# Design review: a minibinder for a DinB-like domain

The starting design is a 94-residue helical minibinder set against a DinB-like domain-containing protein from the Parcubacteria group.

Target sequence: MKTDILQEAIESFDAAVLRFPQDKRRIKLFGEWNLQDIIAHVSGWNIARIEEINRLIDGKEITFINDYDEFNRQSILTRRSYDWDYIYKEFLQTSHDLINAYPKIPDNLLNKRIWSDKEFTPSKWIGIDTDHIKEHLVEIEKFVDKP

Starting binder sequence: METPKERFKELLDEFYGLGADAVPPNEPGGEDPLYERIFDSDNPEVKRLQKRANALALEIIFNQDLTDEQVEKRLDEMEAAFEEIREILDEEEQ

The predicted pose of the binder on its target:
């Protein structure tokens, strides 16, 4: 499975994160979320996807995450007491791990449905992850490229 | 009877949430949310307990192989760690 589009999206997001004003990292510019919350949220979904890929490869059952809002809340709340260095390092590590996890999916599983009642296949996961991080890139760029 | 998932949500609300423990930052005598108090603390024991509690929380979130009994045990440990953190912080702030 090719990962170059996801990797490019992650690199673009990372570049925007590094250019984001440092003194605004903990300001709630995104509803109730600050930049550190966005990054924590991305890390949470990276970890969830990595676990789903690992379970797929091992032939284990994969529980569908139904309540996205609660999952996002848990991902953010468990990380709100950590500083920037932890939050940013976790994002870098989990993004690297995700990029390395996708090629491990056997080709014969790429187009098989994961849940019998849903249209998700492993081949669709990488596009979902790419679109997700691109949405956050658009969101944070509003504060980076100030003229 | 409260499910382990419901209990987990309630514990996160109690110890990290923005609800009853949050006070507007510009009010005299207001309390910071617990996560801010932990963030601001230099106490190594607070940091150790925070790391323990968060490791337990992450296992509950991501380890799909835990039984309800294993989840409840982790919730007990998580709650005890947060209660100890709150006690330490309350003494430091007197």
């Amino acid at each position: 499975m090719k990962t170059d589009i996801l990797q490019e999206a992650i690199e673009s997001f990372d570049a925007a994160v590094l250019r984001f004003p440092q003194d605004k990292r903990r300001i709630k510019l995104f509803g109730e979320w600050n930049l550190q919350d966005i990054i924590a949220h991305v890390s949470g979904w990276n970890i969830a996807r990595i676990e789903e890929i690992n379970r797929l490869i091992d032939g284990k059952e994969i529980t569908f995450i139904n309540d996205y809002d609660e999952f996002n809340r848990q991902s953010i709340l468990t990380r709100r007491s950590y500083d920037w260095d932890y939050i940013y390092k976790e994002f870098l590590q989990t993004s690297h791990d995700l990029i390395n996890a996708y090629p491990k999916i056997p080709d014969n599983l790429l187009n098989k449905r994961i849940w019998s009642d849903k249209e998700f296949t492993p081949s669709k996961w990488i596009g979902i992850d790419t679109d997700h991080i691109k949405e956050h890139l658009v969101e944070i760029e509003k504060f980076v490229d100030k003229p | 009877m409260e499910t382990p998932k419901e209990r987990f949500k309630e514990l996160l609300d109690e110890f990290y949430g923005l609800g009853a423990d949050a006070v507007p930052p510009n009010e005299p005598g207001g309390e910071d949310p617990l996560y801010e108090r932990i963030f601001d603390s230099d106490n190594p024991e607070v940091k150790r307990l925070q790391k323990r509690a968060n490791a337990l929380a992450l296992e509950i979130i991501f380890n799909q192989d835990l039984t309800d009994e294993q989840v409840e045990k982790r919730l007990d440990e998580m709650e005890a760690a947060f209660e100890e953190i709150r006690e330490i912080l309350d003494e430091e702030e007197q």

All structures and binding effects described here come from computational prediction, and none from laboratory measurement.

The binder's first helix lies along a target helix, with binder residues Phe8, Lys9, Leu12, Asp13 and Tyr16 facing the target's Glu70, Arg73, Gln74 and Leu77. Its second helix meets the target's Arg26 and the loop from Arg80 to Asp83. Its third helix runs from the target's Tyr82 to a largely nonpolar patch around Ile47 and Phe71, and the following binder loop reaches the target's Arg55 and Thr63.

## Round 1: F8I + N54D

This pair is predicted to weaken binding. In the binder's first helix, Phe8 rests against the target's Gln74, which isoleucine only grazes. In the third helix, Asn54 hydrogen-bonds to the target's Tyr82 and the backbone of Thr78. Aspartate keeps the first bond but loses the second, probably because it lacks an amide donor. Either substitution could be responsible.

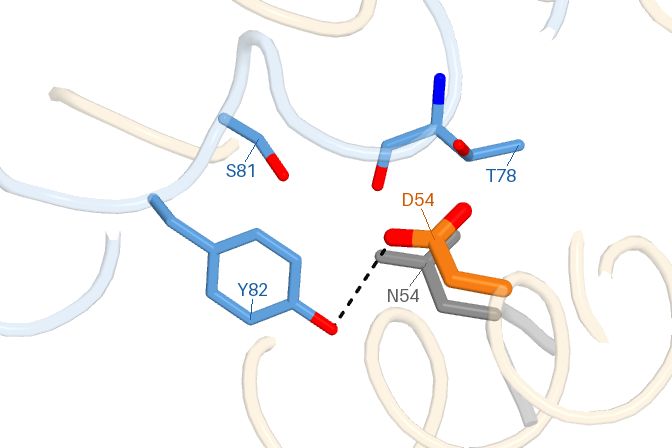
Close-up of N54D near the target's Thr78, Ser81 and Tyr82, with the old side chain in gray, the new one in orange and target residues in blue. In every panel, a dashed line is a polar contact in that particular model; the text follows the consensus of the predictions, so the two can differ.

## Round 2: E36R

Predicted affinity falls with E36R. Glu36, in the binder's second helix, forms a salt bridge with the target's Arg26, whereas arginine finds no lasting partner. Reversing the charge likely replaces attraction with repulsion.

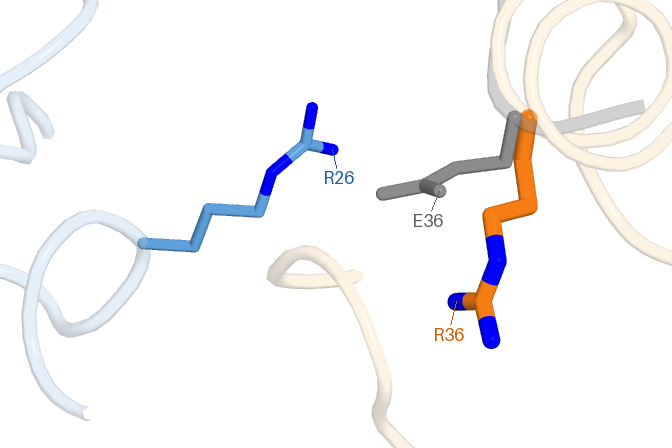
E36R shown with the target's Arg26.

## Round 3: F39V

F39V is computed to be unfavorable. The binder's Phe39, also in the second helix, lies against the target's Arg26, Ser81, Tyr82 and Asp83. With valine, the binder cannot be placed reliably, so the new contacts are unknown. A short, branched side chain probably cannot cover the surface that the ring spans.

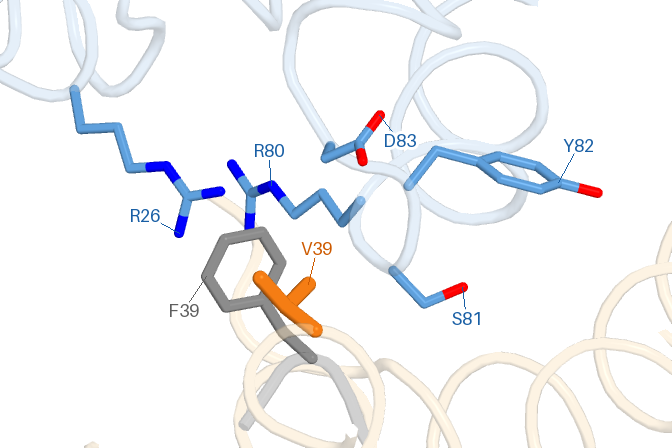
F39V beside the target's Arg26 and residues Arg80 to Asp83.

## Round 4: F39E + Q50A

Together these substitutions lower predicted affinity. The binder's Glu39 gives up the ring's broad contact and forms a salt bridge with the target's Arg26, while binder Glu36 loses its own. In the third helix, Ala50 drops the glutamine's hydrogen bond to the target's Ser81 and its contact with Tyr82.

Elsewhere, binder Ile38 leaves the target's Ser81, and binder Asn54 loses its bond to Tyr82. New contacts from the binder's Ala57 and Gln64, to the target's Thr78 and Arg55 respectively, apparently do not compensate. Losing the ring is a plausible cause given round 3, but this pair cannot establish that.

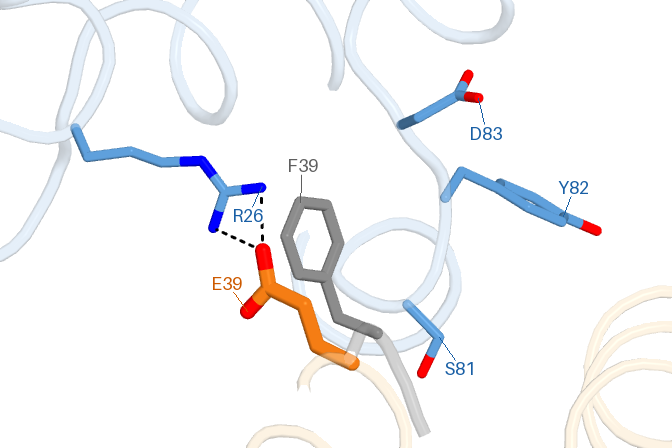
F39E with the target's Arg26, Ser81, Tyr82 and Asp83.

## Round 5: D13S + Q64R

This combination is predicted to weaken binding sharply. The binder's Asp13 forms a salt bridge with the target's Arg73, which neutral serine cannot do. Gln64, in the binder loop, lies against the target's Arg55 and hydrogen-bonds to both the side chain and backbone of Thr63. An arginine here may be repelled by Arg55, but the modelled complex is too uncertain to show this or to separate the two effects.

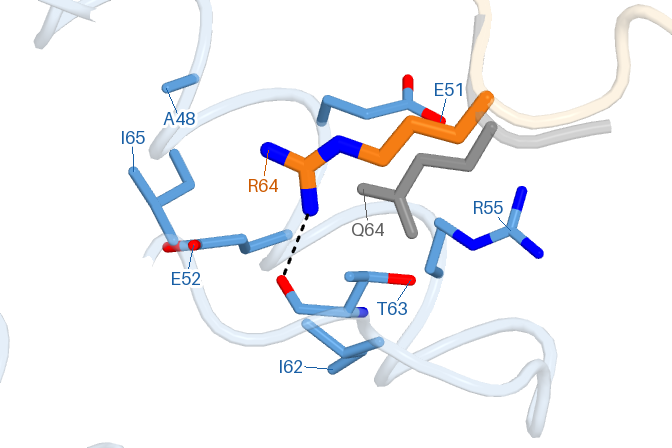
Q64R among target residues including Glu51, Arg55, Ile62 and Thr63.

## Round 6: N54H + I61L

The pair is computed to be unfavorable. Both positions lie in the binder's third helix, where Asn54 bonds to the target's Thr78 and Tyr82, and Ile61 sits against the target's Phe71 and Gln74. No dependable binding arrangement emerges afterward. Histidine may be too bulky for the asparagine's site, or leucine's different branching may fit poorly.

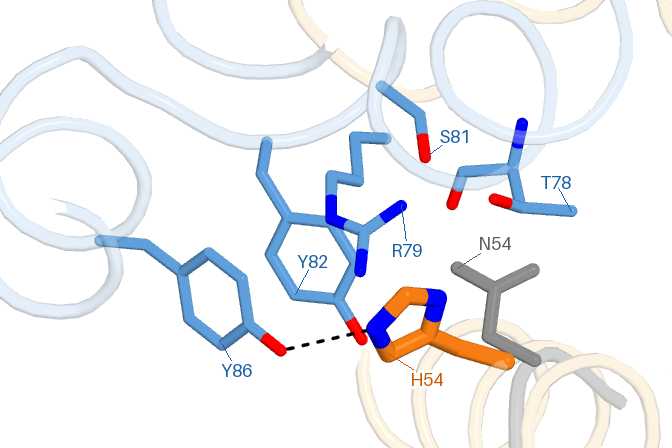
N54H near the target's Thr78, Arg79, Ser81, Tyr82 and Tyr86.

## Round 7: A20P

Predicted affinity rises with A20P, which is carried forward. Position 20 lies in the loop after the binder's first helix, and neither alanine nor proline keeps contact with the target. The binder's Tyr35, however, gains a hydrogen bond to the target's Arg80. Proline restricts the backbone, so it may steady the loop and help position the second helix, though the contacts do not prove this.

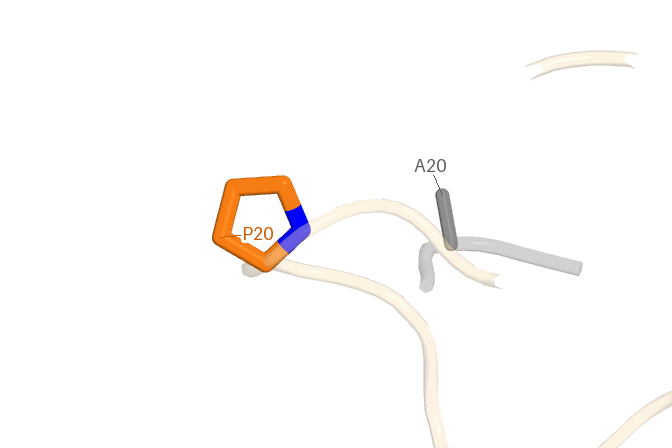
A20P with the two binder versions superimposed and no target residue near enough to draw.

## Round 8: A55D

A55D leaves predicted affinity essentially unchanged, and alanine stays. Although position 55 belongs to the binder's third helix, neither side chain engages the target, so the added charge probably has little to act on.

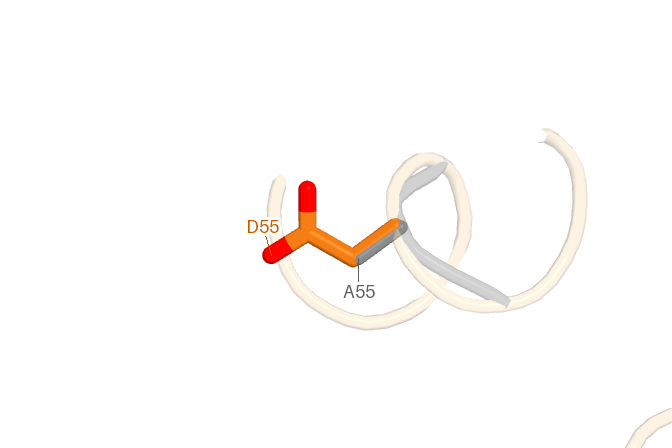
A55D, with no target residue within drawing range.

## Round 9: Y16L + Y35K

Predicted affinity falls steeply with this pair. In the best design so far, Tyr16 contacts the target's Leu77, while Tyr35 lies against the target's Arg80 and Ser81 and hydrogen-bonds to Arg80. The variant has no trustworthy placement. Leucine offers less surface, and lysine brings a positive charge toward Arg80; either or both could explain the loss.

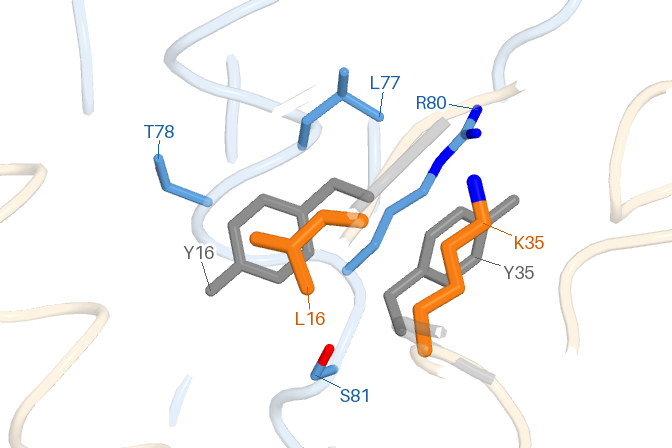
Y16L and Y35K alongside the target's Leu77, Thr78, Arg80 and Ser81.

## Round 10: Q50R + I61E

These substitutions are computed to be strongly unfavorable. The binder's Gln50 now hydrogen-bonds to the target's Ser81 and Tyr82, and Ile61 still covers the target's Phe71 and Gln74. Arginine may crowd the first site, while glutamate would put a charge against an aromatic face at the second. The resulting structure is too uncertain to test either idea.

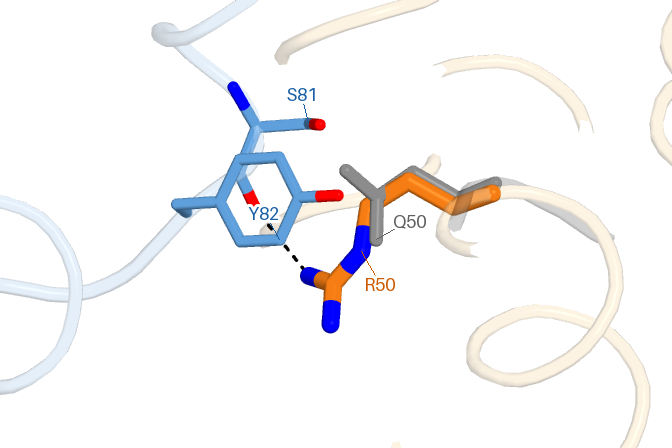
Q50R next to the target's Ser81 and Tyr82.

## Round 11: Q64S

Q64S alone is predicted to weaken binding greatly, and the model no longer settles on a reliable complex. Serine can form hydrogen bonds, but it is probably too short to reproduce the glutamine's hold on the target's Thr63 and Arg55. Together with round 5, this suggests that binder position 64 needs both reach and a suitable polar group.

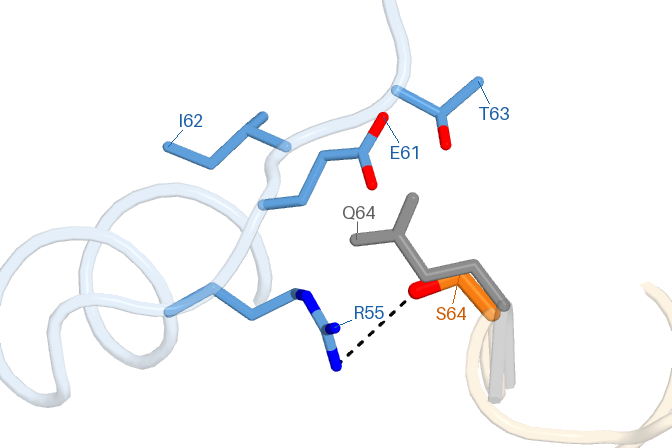
Q64S beside the target's Arg55, Glu61, Ile62 and Thr63.

## Round 12: L58Q + F62H

This pair is predicted to strengthen binding, and both substitutions join the best design so far. In the binder's third helix, Leu58 only brushes the target's Thr78 and Arg79, whereas glutamine hydrogen-bonds to both. His62 keeps the phenylalanine's contacts with the target's Ile47, Ala48 and Phe71, but not with Gly44. Binder Asn54 also loses some contact with the target's Thr78.

A polar residue may suit position 58 better, and a smaller ring may suffice at 62, but neither effect is isolated.

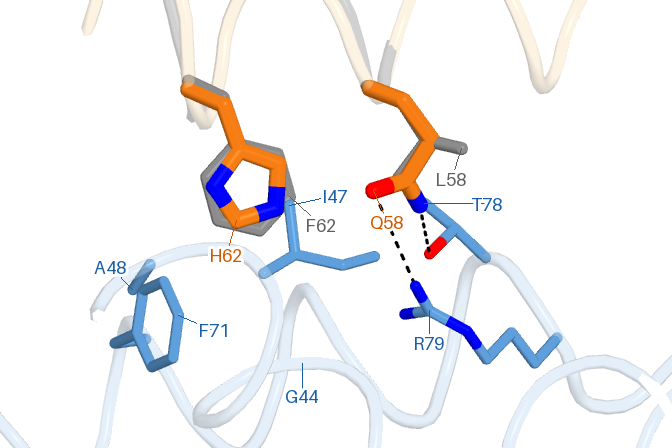
L58Q and F62H with the target's Gly44, Ile47, Ala48, Phe71, Thr78 and Arg79.

## Round 13: Q58S

Q58S is computed to be roughly neutral, so glutamine is retained. Serine loses the hydrogen bonds to the target's Thr78 and Arg79 and makes no steady replacement. Those bonds therefore seem to contribute little. The gain in round 12 may instead reflect His62, the removal of the binder's leucine, or both.

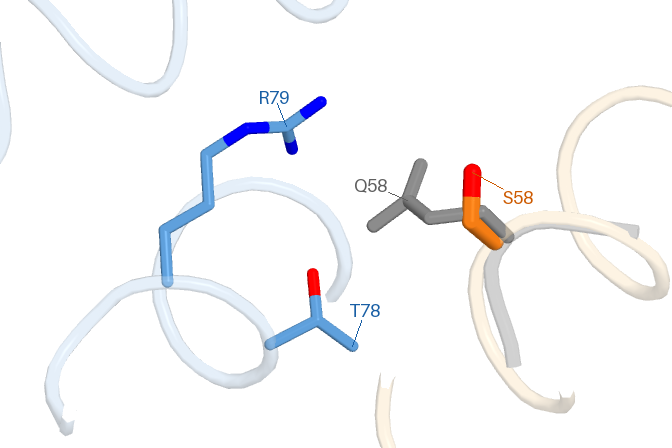
Q58S near the target's Thr78 and Arg79.

## Round 14: H62W

Replacing the binder's His62 with tryptophan is predicted to weaken binding. Histidine touches the target's Ile47, Ala48 and Phe71, while tryptophan keeps only Ile47. Since phenylalanine also reaches across this patch, the likely problem is that the double ring is too large to settle into it.

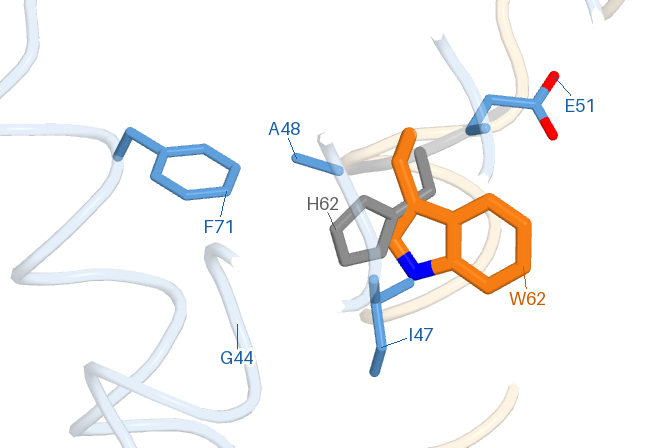
H62W with the target's Gly44, Ile47, Ala48, Glu51 and Phe71.

## Round 15: Q50A

On its own, Q50A is computed to be favorable and is kept. Alanine gives up the glutamine's hydrogen bond to the target's Ser81 and its contact with Tyr82, leaving only a faint touch on Ser81. Binder Asn54 switches its hydrogen bond from the target's Tyr82 to Ser81 and regains contact with Thr78. Binder Tyr35 reaches the target's Leu77, while Gln58 loses its earlier bonds to the target's Thr78 and Arg79.

The smaller side chain may let its neighbors seat better. The result also points to F39E as the liability in round 4, although the background has since changed.

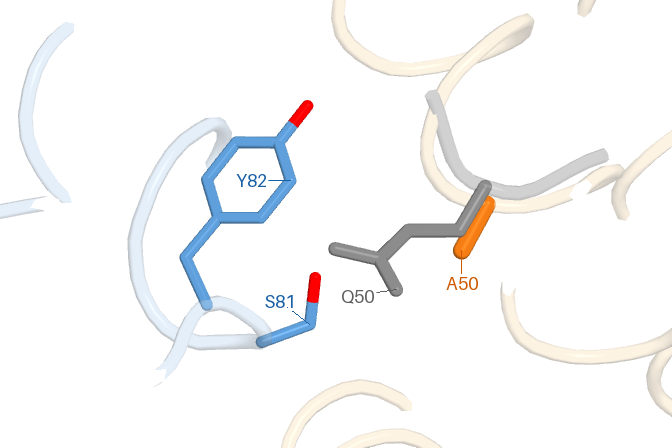
Q50A beside the target's Ser81 and Tyr82.

## The final design

The best design overall carries A20P + Q50A + L58Q + F62H, and its predicted binding is far stronger than that of the start.

Final binder sequence: METPKERFKELLDEFYGLGPDAVPPNEPGGEDPLYERIFDSDNPEVKRLAKRANALAQEIIHNQDLTDEQVEKRLDEMEAAFEEIREILDEEEQ

Its interface is modelled with confidence. The binder's Gln58 hydrogen-bonds to the backbone of the target's Thr78, and binder Asp65 forms salt bridges with the target's Arg55 and Lys60.

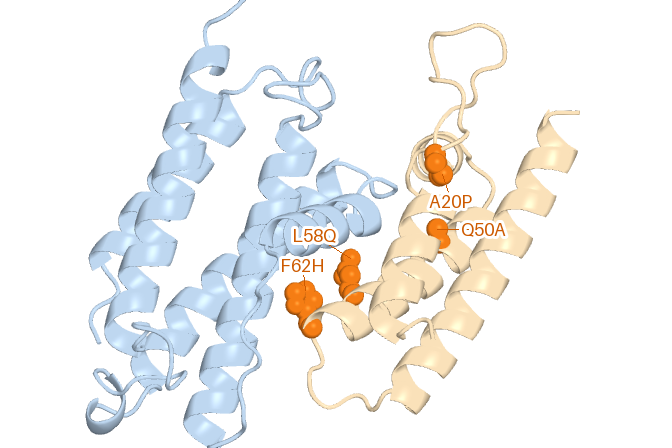
The final complex, with the target in pale blue, the binder in pale orange and side chains that differ from the start as orange spheres.

## What this target wants

The predictions favor glutamine at binder position 64 for the target's Thr63 and Arg55, phenylalanine at 39 against the Ser81 to Asp83 loop, and an acid at 36 opposite Arg26. They also favor a single ring at binder position 62, a small residue at 50 and proline at 20. Positions 55 and 58 tolerate the polar alternatives tried.

The binder's Phe8, Asp13, Tyr16, Tyr35, Asn54 and Ile61 also carry the modelled interface and are sensible to retain, though they were only changed in pairs. The predictions argue against shrinking the side chain at 39 or 64, using tryptophan at 62, and placing positive charge opposite the target's arginines, most clearly at 36.